User: The target is dual specificity protein phosphatase 23-like isoform X2 from Daphnia carinata.

Target sequence: MCSTTPKNFSWLEDGKIAALAFPDKREDLEFLANHGIRYLVTLTKELKPNTEEVPALIVVNICVDDYCTFTMEQVQQFIGICEKALEENQGVAVHCRAGIGRTGTLLACYLCLLVLTPQPVGTCLNS

Starting minibinder: QSSFALALRMLEAMSPEQQERARDNIIRFAKFLIRQGEYEEVERVAEEYLAQVPEDKRELKRVLSEVLQEVRKEIRRLQQ

Predicted structure:
């Protein structure tokens, strides 16, 4: 069954990390699952995808108020999810309302902070 | 402010060694944003940050120059 691409869907890292707008349709969630995504990270409090009918997806909330910055713990939580997904050869998708603002901010933090540890057993934030 | 500007502000705060290690990730993020259609903003921000780098910040200047070069290259590819 062919699914249309969810709104504003794009890969940060092909097959591993993607961003999208709020996936409000079952078809959006099926698309994610069919494209190797196991973990769906939600950044909004008010927009929660209904994944009951797509049990292959694991939803993780890292809820951030509009206009607020991410805490070190939230960025570390996201990094941990990505590391777990990589070990399982699974993908991660991140969404907010449009998939551009807070999603872009988290991904910027993720990419920049991965390199701060010279010899990581895991990833560490310097603050 | 744009997420790319945030990425570059974080880069400015890094040591020269960290800046060198972050280069490829910054380029990857820039390309991601360009493919989303934000090519004008990404290029403008890269140009602004490079222009403001003090002369004695040699590694930052080198990294931002390489970032801007890759940004322009990717924009040209998408316009073909």

All structures and all shifts in binding here are computed predictions, unconfirmed by measurement.

With the starting binder as the template, what does M10F do?

Expert: M10F is predicted to leave binding about the same. In the binder's first helix, M10 rests against target C109 and C112. The more rigid phenylalanine keeps only C112, and binder M14 loses its own contact with that cysteine, while binder Q36 gains a hydrogen bond to the backbone of target G99. These changes may offset one another. The template stays as it is.

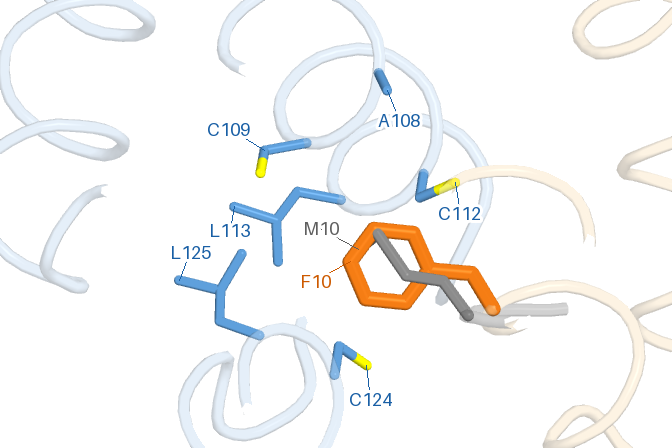
M10F beside target A108, C109 and C112, with the old side chain gray, the new one orange and target residues blue. Each close-up shows one of several predicted models, with close polar atoms joined by dashes; only those that persist from model to model count as bonds in the text.

User: What about F32A, in the second helix?

Expert: F32A is predicted to weaken binding. F32 nestles among target S10, W11, L12 and A19, all in strands, and the helical L107. Alanine's methyl group probably cannot span that patch, and the variant cannot be placed reliably on the target. F32 stays.

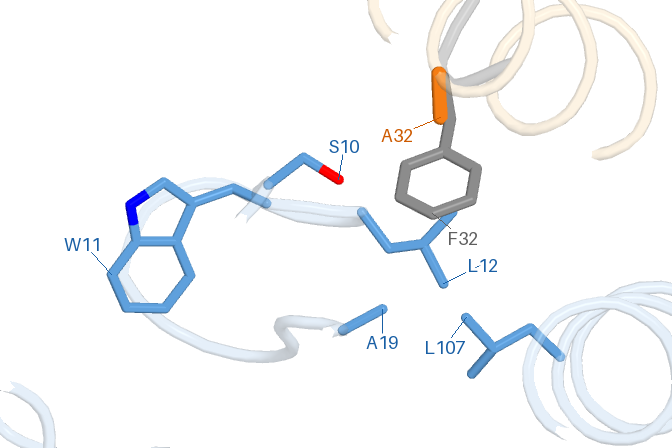
F32A laid onto the template's pose, with target S10, W11, L12, A19 and L107.

User: How does F29L fare, one turn away?

Expert: F29L ranks about level with the template. F29 lies against target L107, A108 and L111. Leucine keeps the latter two, and binder R28 picks up target L12. A smaller hydrophobic side chain seems tolerable in this setting, but the mutation is not carried forward.

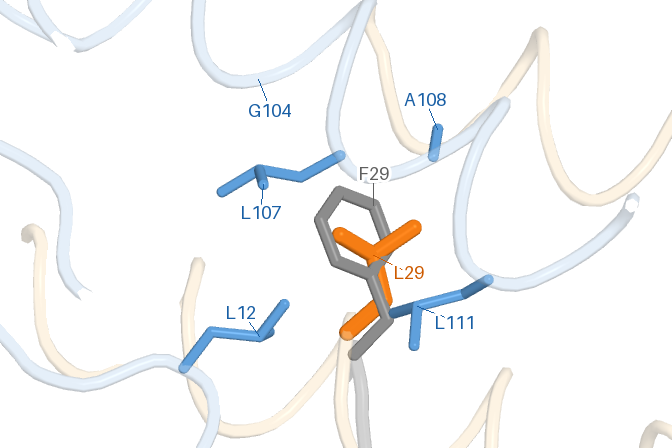
F29L with target L12, G104, L107, A108 and L111.

User: What happens with E38Q?

Expert: E38Q is predicted to strengthen binding greatly. This third-helix position only grazes target I100, before and after. The gains appear elsewhere: binder R28 meets target L12, and binder Q36 hydrogen-bonds to the backbone of target G99. Removing a negative charge near a hydrophobic loop residue may help, though the local contact does not explain so large an effect. The E38Q variant becomes the template.

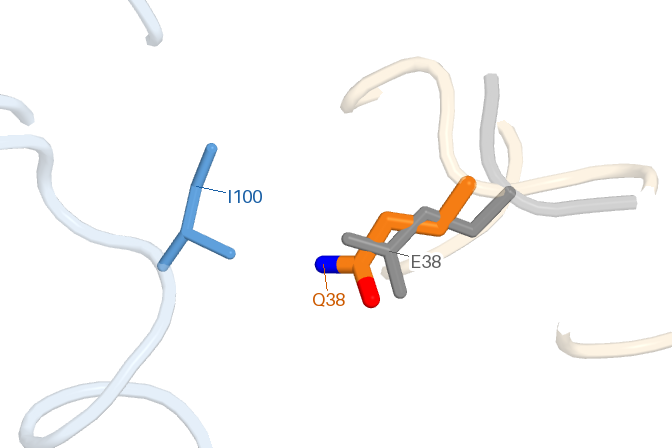
E38Q near target I100.

User: And F29I on that template?

Expert: With F29I, computed binding goes down sharply. Here F29 covers target G104, L107, A108 and L111, whereas the isoleucine variant has no dependable binding arrangement. Isoleucine branches close to the backbone and lacks the ring's reach, so it probably fits this helical surface poorly despite being hydrophobic. F29 is retained.

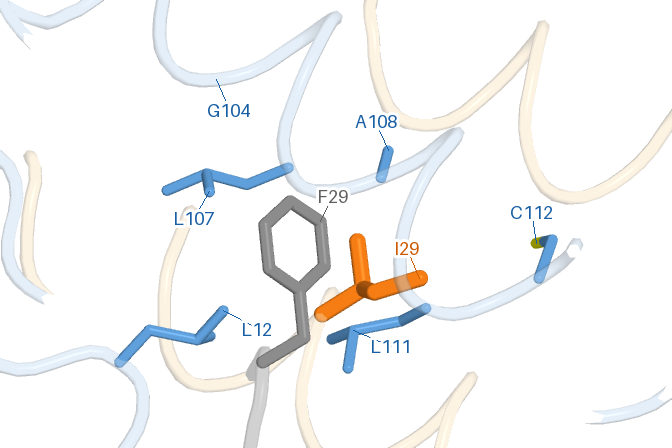
F29I with target L12, G104, L107, A108 and L111.

User: What does N25P do?

Expert: N25P is predicted to be helpful. N25, in the second helix, sits against target L111. Proline only brushes target L111 and V115, and binder Q18 loses its packing against target L116, so the contacts do not explain the gain. Proline often disrupts helices, but here it might favor a useful local shape or suit the nonpolar surroundings better than an amide. The template now carries N25P/E38Q.

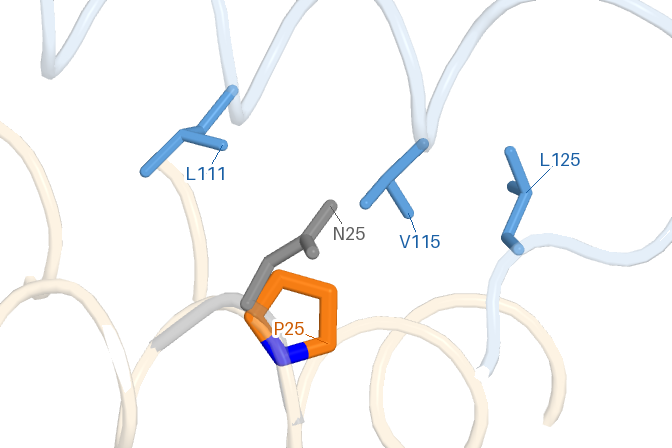
N25P with target L111, V115 and L125.

User: How does S3K turn out?

Expert: S3K is predicted to diminish binding severely. Near the start of the first helix, S3 tucks against target G104, where the absence of a side chain allows a close approach. With lysine, no convincing complex emerges. A long, charged residue may be hard to accommodate there, and the template keeps serine.

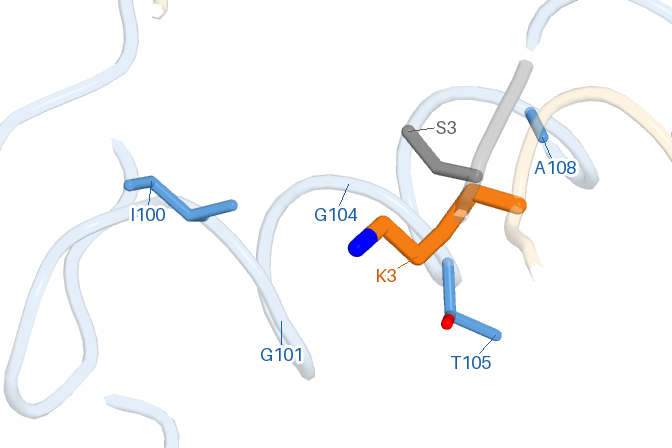
S3K with target I100, G101, G104 and T105.

User: Does Q18A change anything?

Expert: Q18A is predicted to be harmless, with no clear benefit. Both glutamine and alanine at this second-helix position only skim target V115 and L116. Binder L6 gains contact with target T105, and binder P25 with target V115, without appreciably shifting the ranking. The amide seems to contribute little in this template, which remains unchanged.

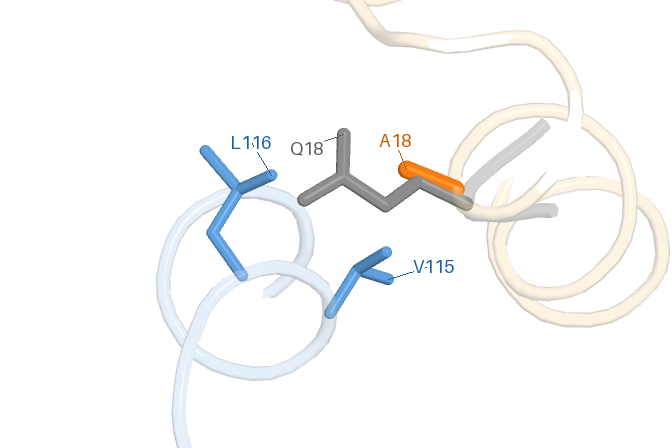
Q18A with target V115 and L116.

User: What about R21M?

Expert: R21M ranks far worse. From the second helix, R21 hydrogen-bonds to the backbone of target V115. Methionine is also long, but its side chain cannot donate a hydrogen bond, and it makes only glancing contact with V115. Losing that polar link is a likely cause. R21 stays.

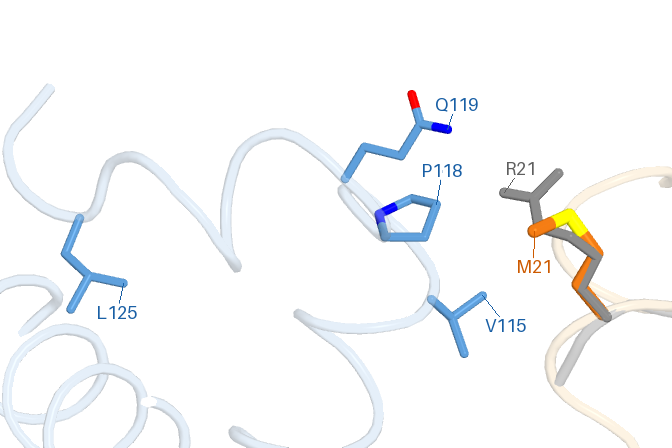
R21M with target V115, P118, Q119 and L125.

User: And R21D at the same position?

Expert: R21D is also predicted to weaken binding greatly. The hydrogen bond to target V115 disappears again, even though binder P25 now settles against that valine. Aspartate is short, negatively charged and unable to donate to a backbone carbonyl. Both substitutions suggest that arginine's reach and donor groups matter, and it remains in the template.

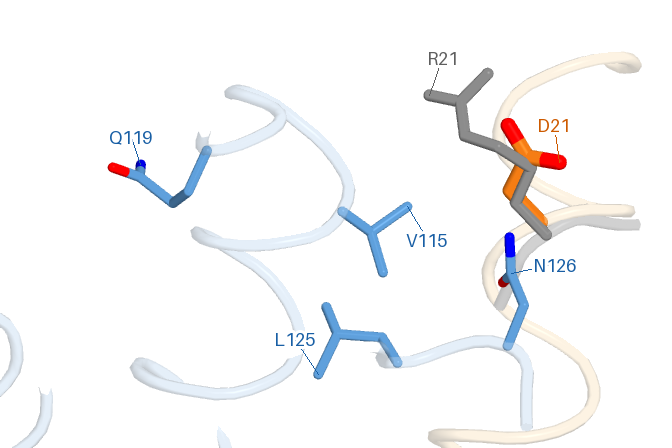
R21D with target V115, Q119, L125 and N126.

User: What comes of F29Y?

Expert: F29Y is predicted to be very harmful. The template's F29 presses against target L107, A108 and L111, but the tyrosine variant finds no trustworthy placement. Its added hydroxyl needs both room and a polar partner, which this greasy patch may not offer. The mutation is set aside.

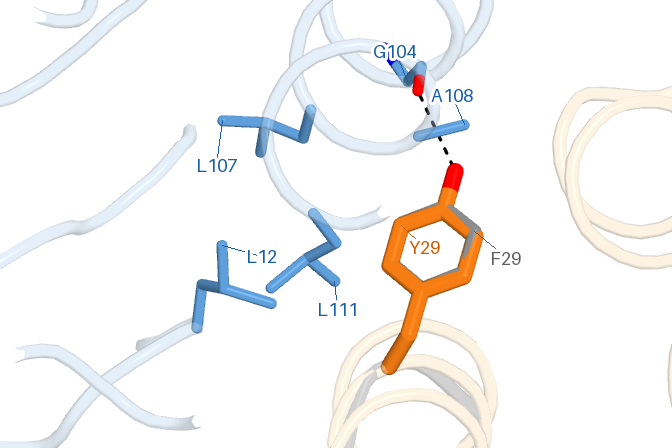
F29Y with target L12, G104, L107, A108 and L111.

User: How does A7M compare with the template?

Expert: A7M is predicted to boost binding. A7, in the first helix, scarcely reaches target A108 and C112. Methionine fits against both and extends to target L111, while binder Q18 regains its packing with target L116. The flexible, nonpolar chain plausibly fills space that alanine leaves open. The template becomes A7M/N25P/E38Q.

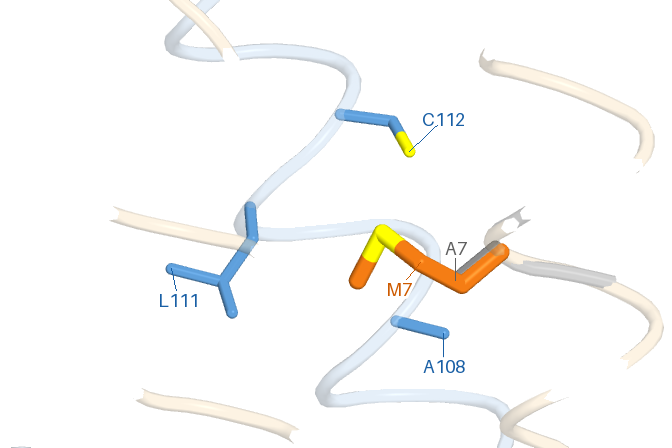
A7M with target A108, L111 and C112.

User: What is the effect of R28E?

Expert: Computed binding goes down with R28E. In the second helix, R28 lies along target L12 and E13, while glutamate makes no lasting target contact, perhaps because E13 repels it. Binder F29 also loses target L12, and hydrogen bonds vanish between binder F32 and target S10 and between binder Q36 and target N8. A new bond from binder R35 to the backbone of target W11 apparently cannot compensate. R28 is kept.

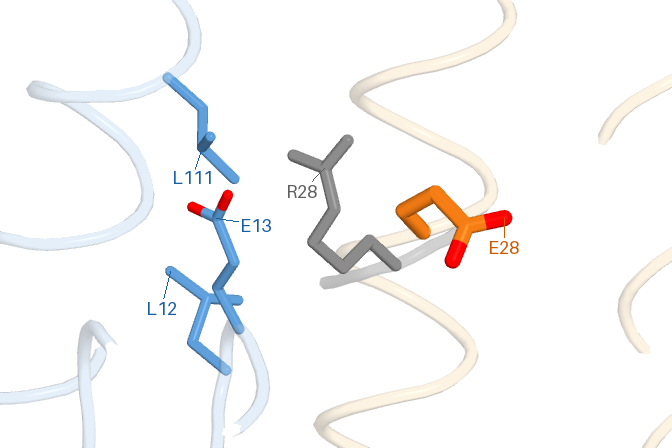
R28E with target L12, E13 and L111.

User: What does F29L do on the current template?

Expert: This time F29L ranks far worse. F29 now bridges target L12, L107, A108 and L111, and leucine holds only A108. Binder P25 gains target L111, but binder M10, M14 and Q18 lose target A108, C112 and L116, respectively. The same mutation is about neutral in the starting binder, so the adopted mutations seem to make the fit more dependent on the ring. F29 stays.

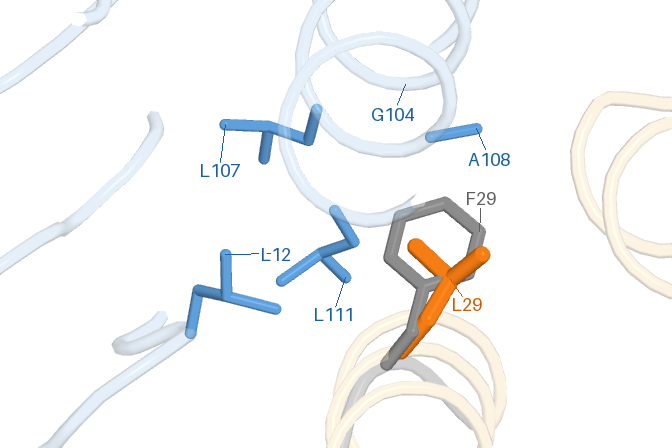
F29L among target L12, G104, L107, A108 and L111.

User: How about F32Y?

Expert: F32Y is predicted to diminish binding greatly. Tyrosine still meets target S10, L12, A19 and L107, but loses target W11 and the hydrogen bond from its own backbone to S10. Binder M10 also parts from target A108, and binder Q36 from the backbone of target N8. The hydroxyl may push the ring out of its seat and disturb the surrounding fit. The template is unchanged.

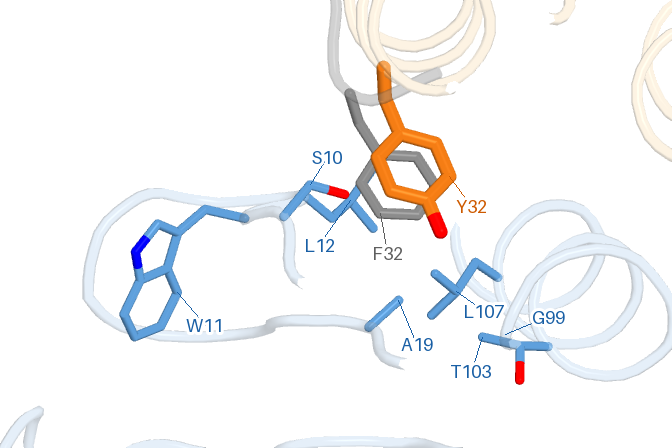
F32Y with target S10, W11, L12, A19 and L107.

User: What does the trial of S3H show?

Expert: S3H is predicted to be strongly harmful. Histidine keeps serine's contact with target G104 and adds packing and hydrogen bonds with target G101 and T105. Farther along, however, binder M10, M14 and Q18 let go of target A108, C112 and L116, respectively. The bulkier residue may lever the first helix out of position, so extra local contacts can come at the expense of the wider interface. S3 remains.

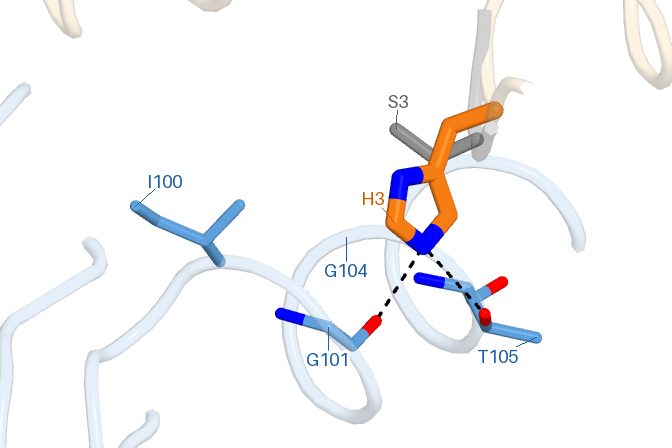
S3H with target I100, G101, G104 and T105.

User: And Q52R?

Expert: Q52R leaves computed binding essentially unchanged. Neither residue at this third-helix position touches the target consistently, which probably explains why the added charge matters so little. The mutation is not adopted.

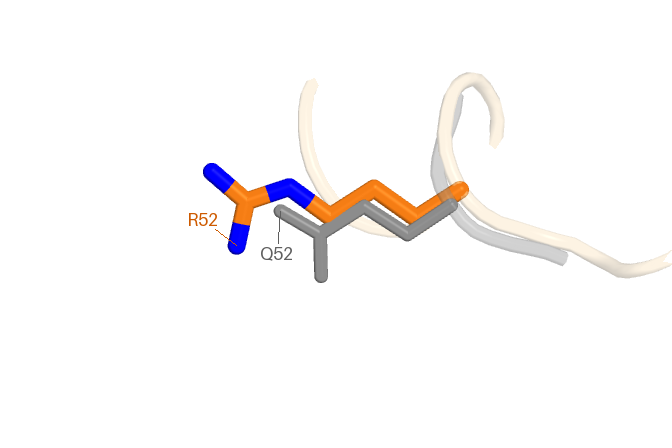
Q52R, with no target residue close enough to be drawn.

User: What happens with F32S?

Expert: F32S is predicted to weaken binding drastically. F32 contacts target S10, W11, L12, A19 and L107, and with serine the binder has no reliable position on the target. As with alanine, removing the ring probably leaves a largely hydrophobic patch unfilled, and a small polar group is a poor substitute. F32 is retained.

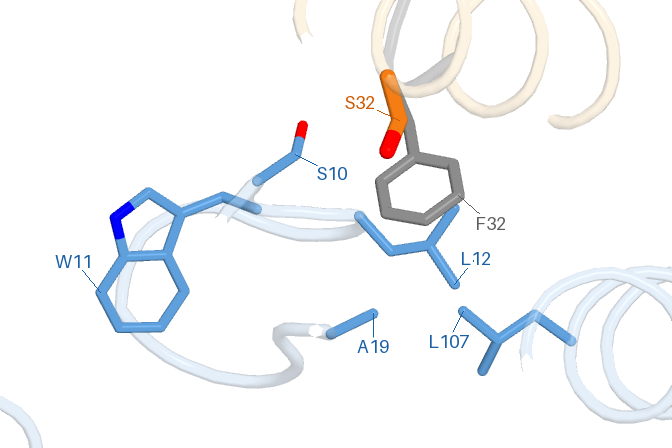
F32S laid onto the template's pose, with target S10, W11, L12, A19 and L107.

User: Which design ranks best overall, and what does this target want from a binder?

Expert: The best design carries A7M/N25P/E38Q. It ranks far better than the start, and its interface is predicted with confidence.

Its sequence: QSSFALMLRMLEAMSPEQQERARDPIIRFAKFLIRQGQYEEVERVAEEYLAQVPEDKRELKRVLSEVLQEVRKEIRRLQQ

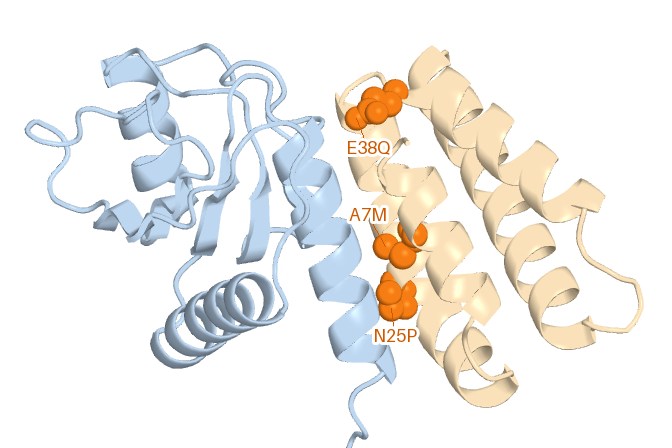
The whole final complex, with the target pale blue, the binder pale orange and the side chains changed by A7M/N25P/E38Q as orange spheres.

The predictions favor a hydrophobic center built on two binder phenylalanines. F32 covers target S10, W11, L12, A19 and L107, while F29 spans target L12, L107, A108 and L111. Smaller residues and tyrosine rank worse at both, except for F29L in the starting binder. Alongside them, binder M7, M10 and M14 lay flexible nonpolar chains along the target helix from A108 to L116, with methionine preferred over alanine at position 7.

Around that center, the predictions favor a long hydrogen-bond donor at binder R21 for the backbone of target V115, and binder R28 beside target L12 and E13. Binder Q36 adds modelled bonds to the backbones of target N8 and G99, though no trial tests it directly. Proline at binder position 25 and neutral glutamine at 38 are also favored, for reasons their own contacts leave unclear.

For predicted binding, the binder changes to avoid are bulk at position 3, loss of the donor at 21, negative charge at 21, 28 or 38, and shrinking or hydroxylating the rings at 29 and 32.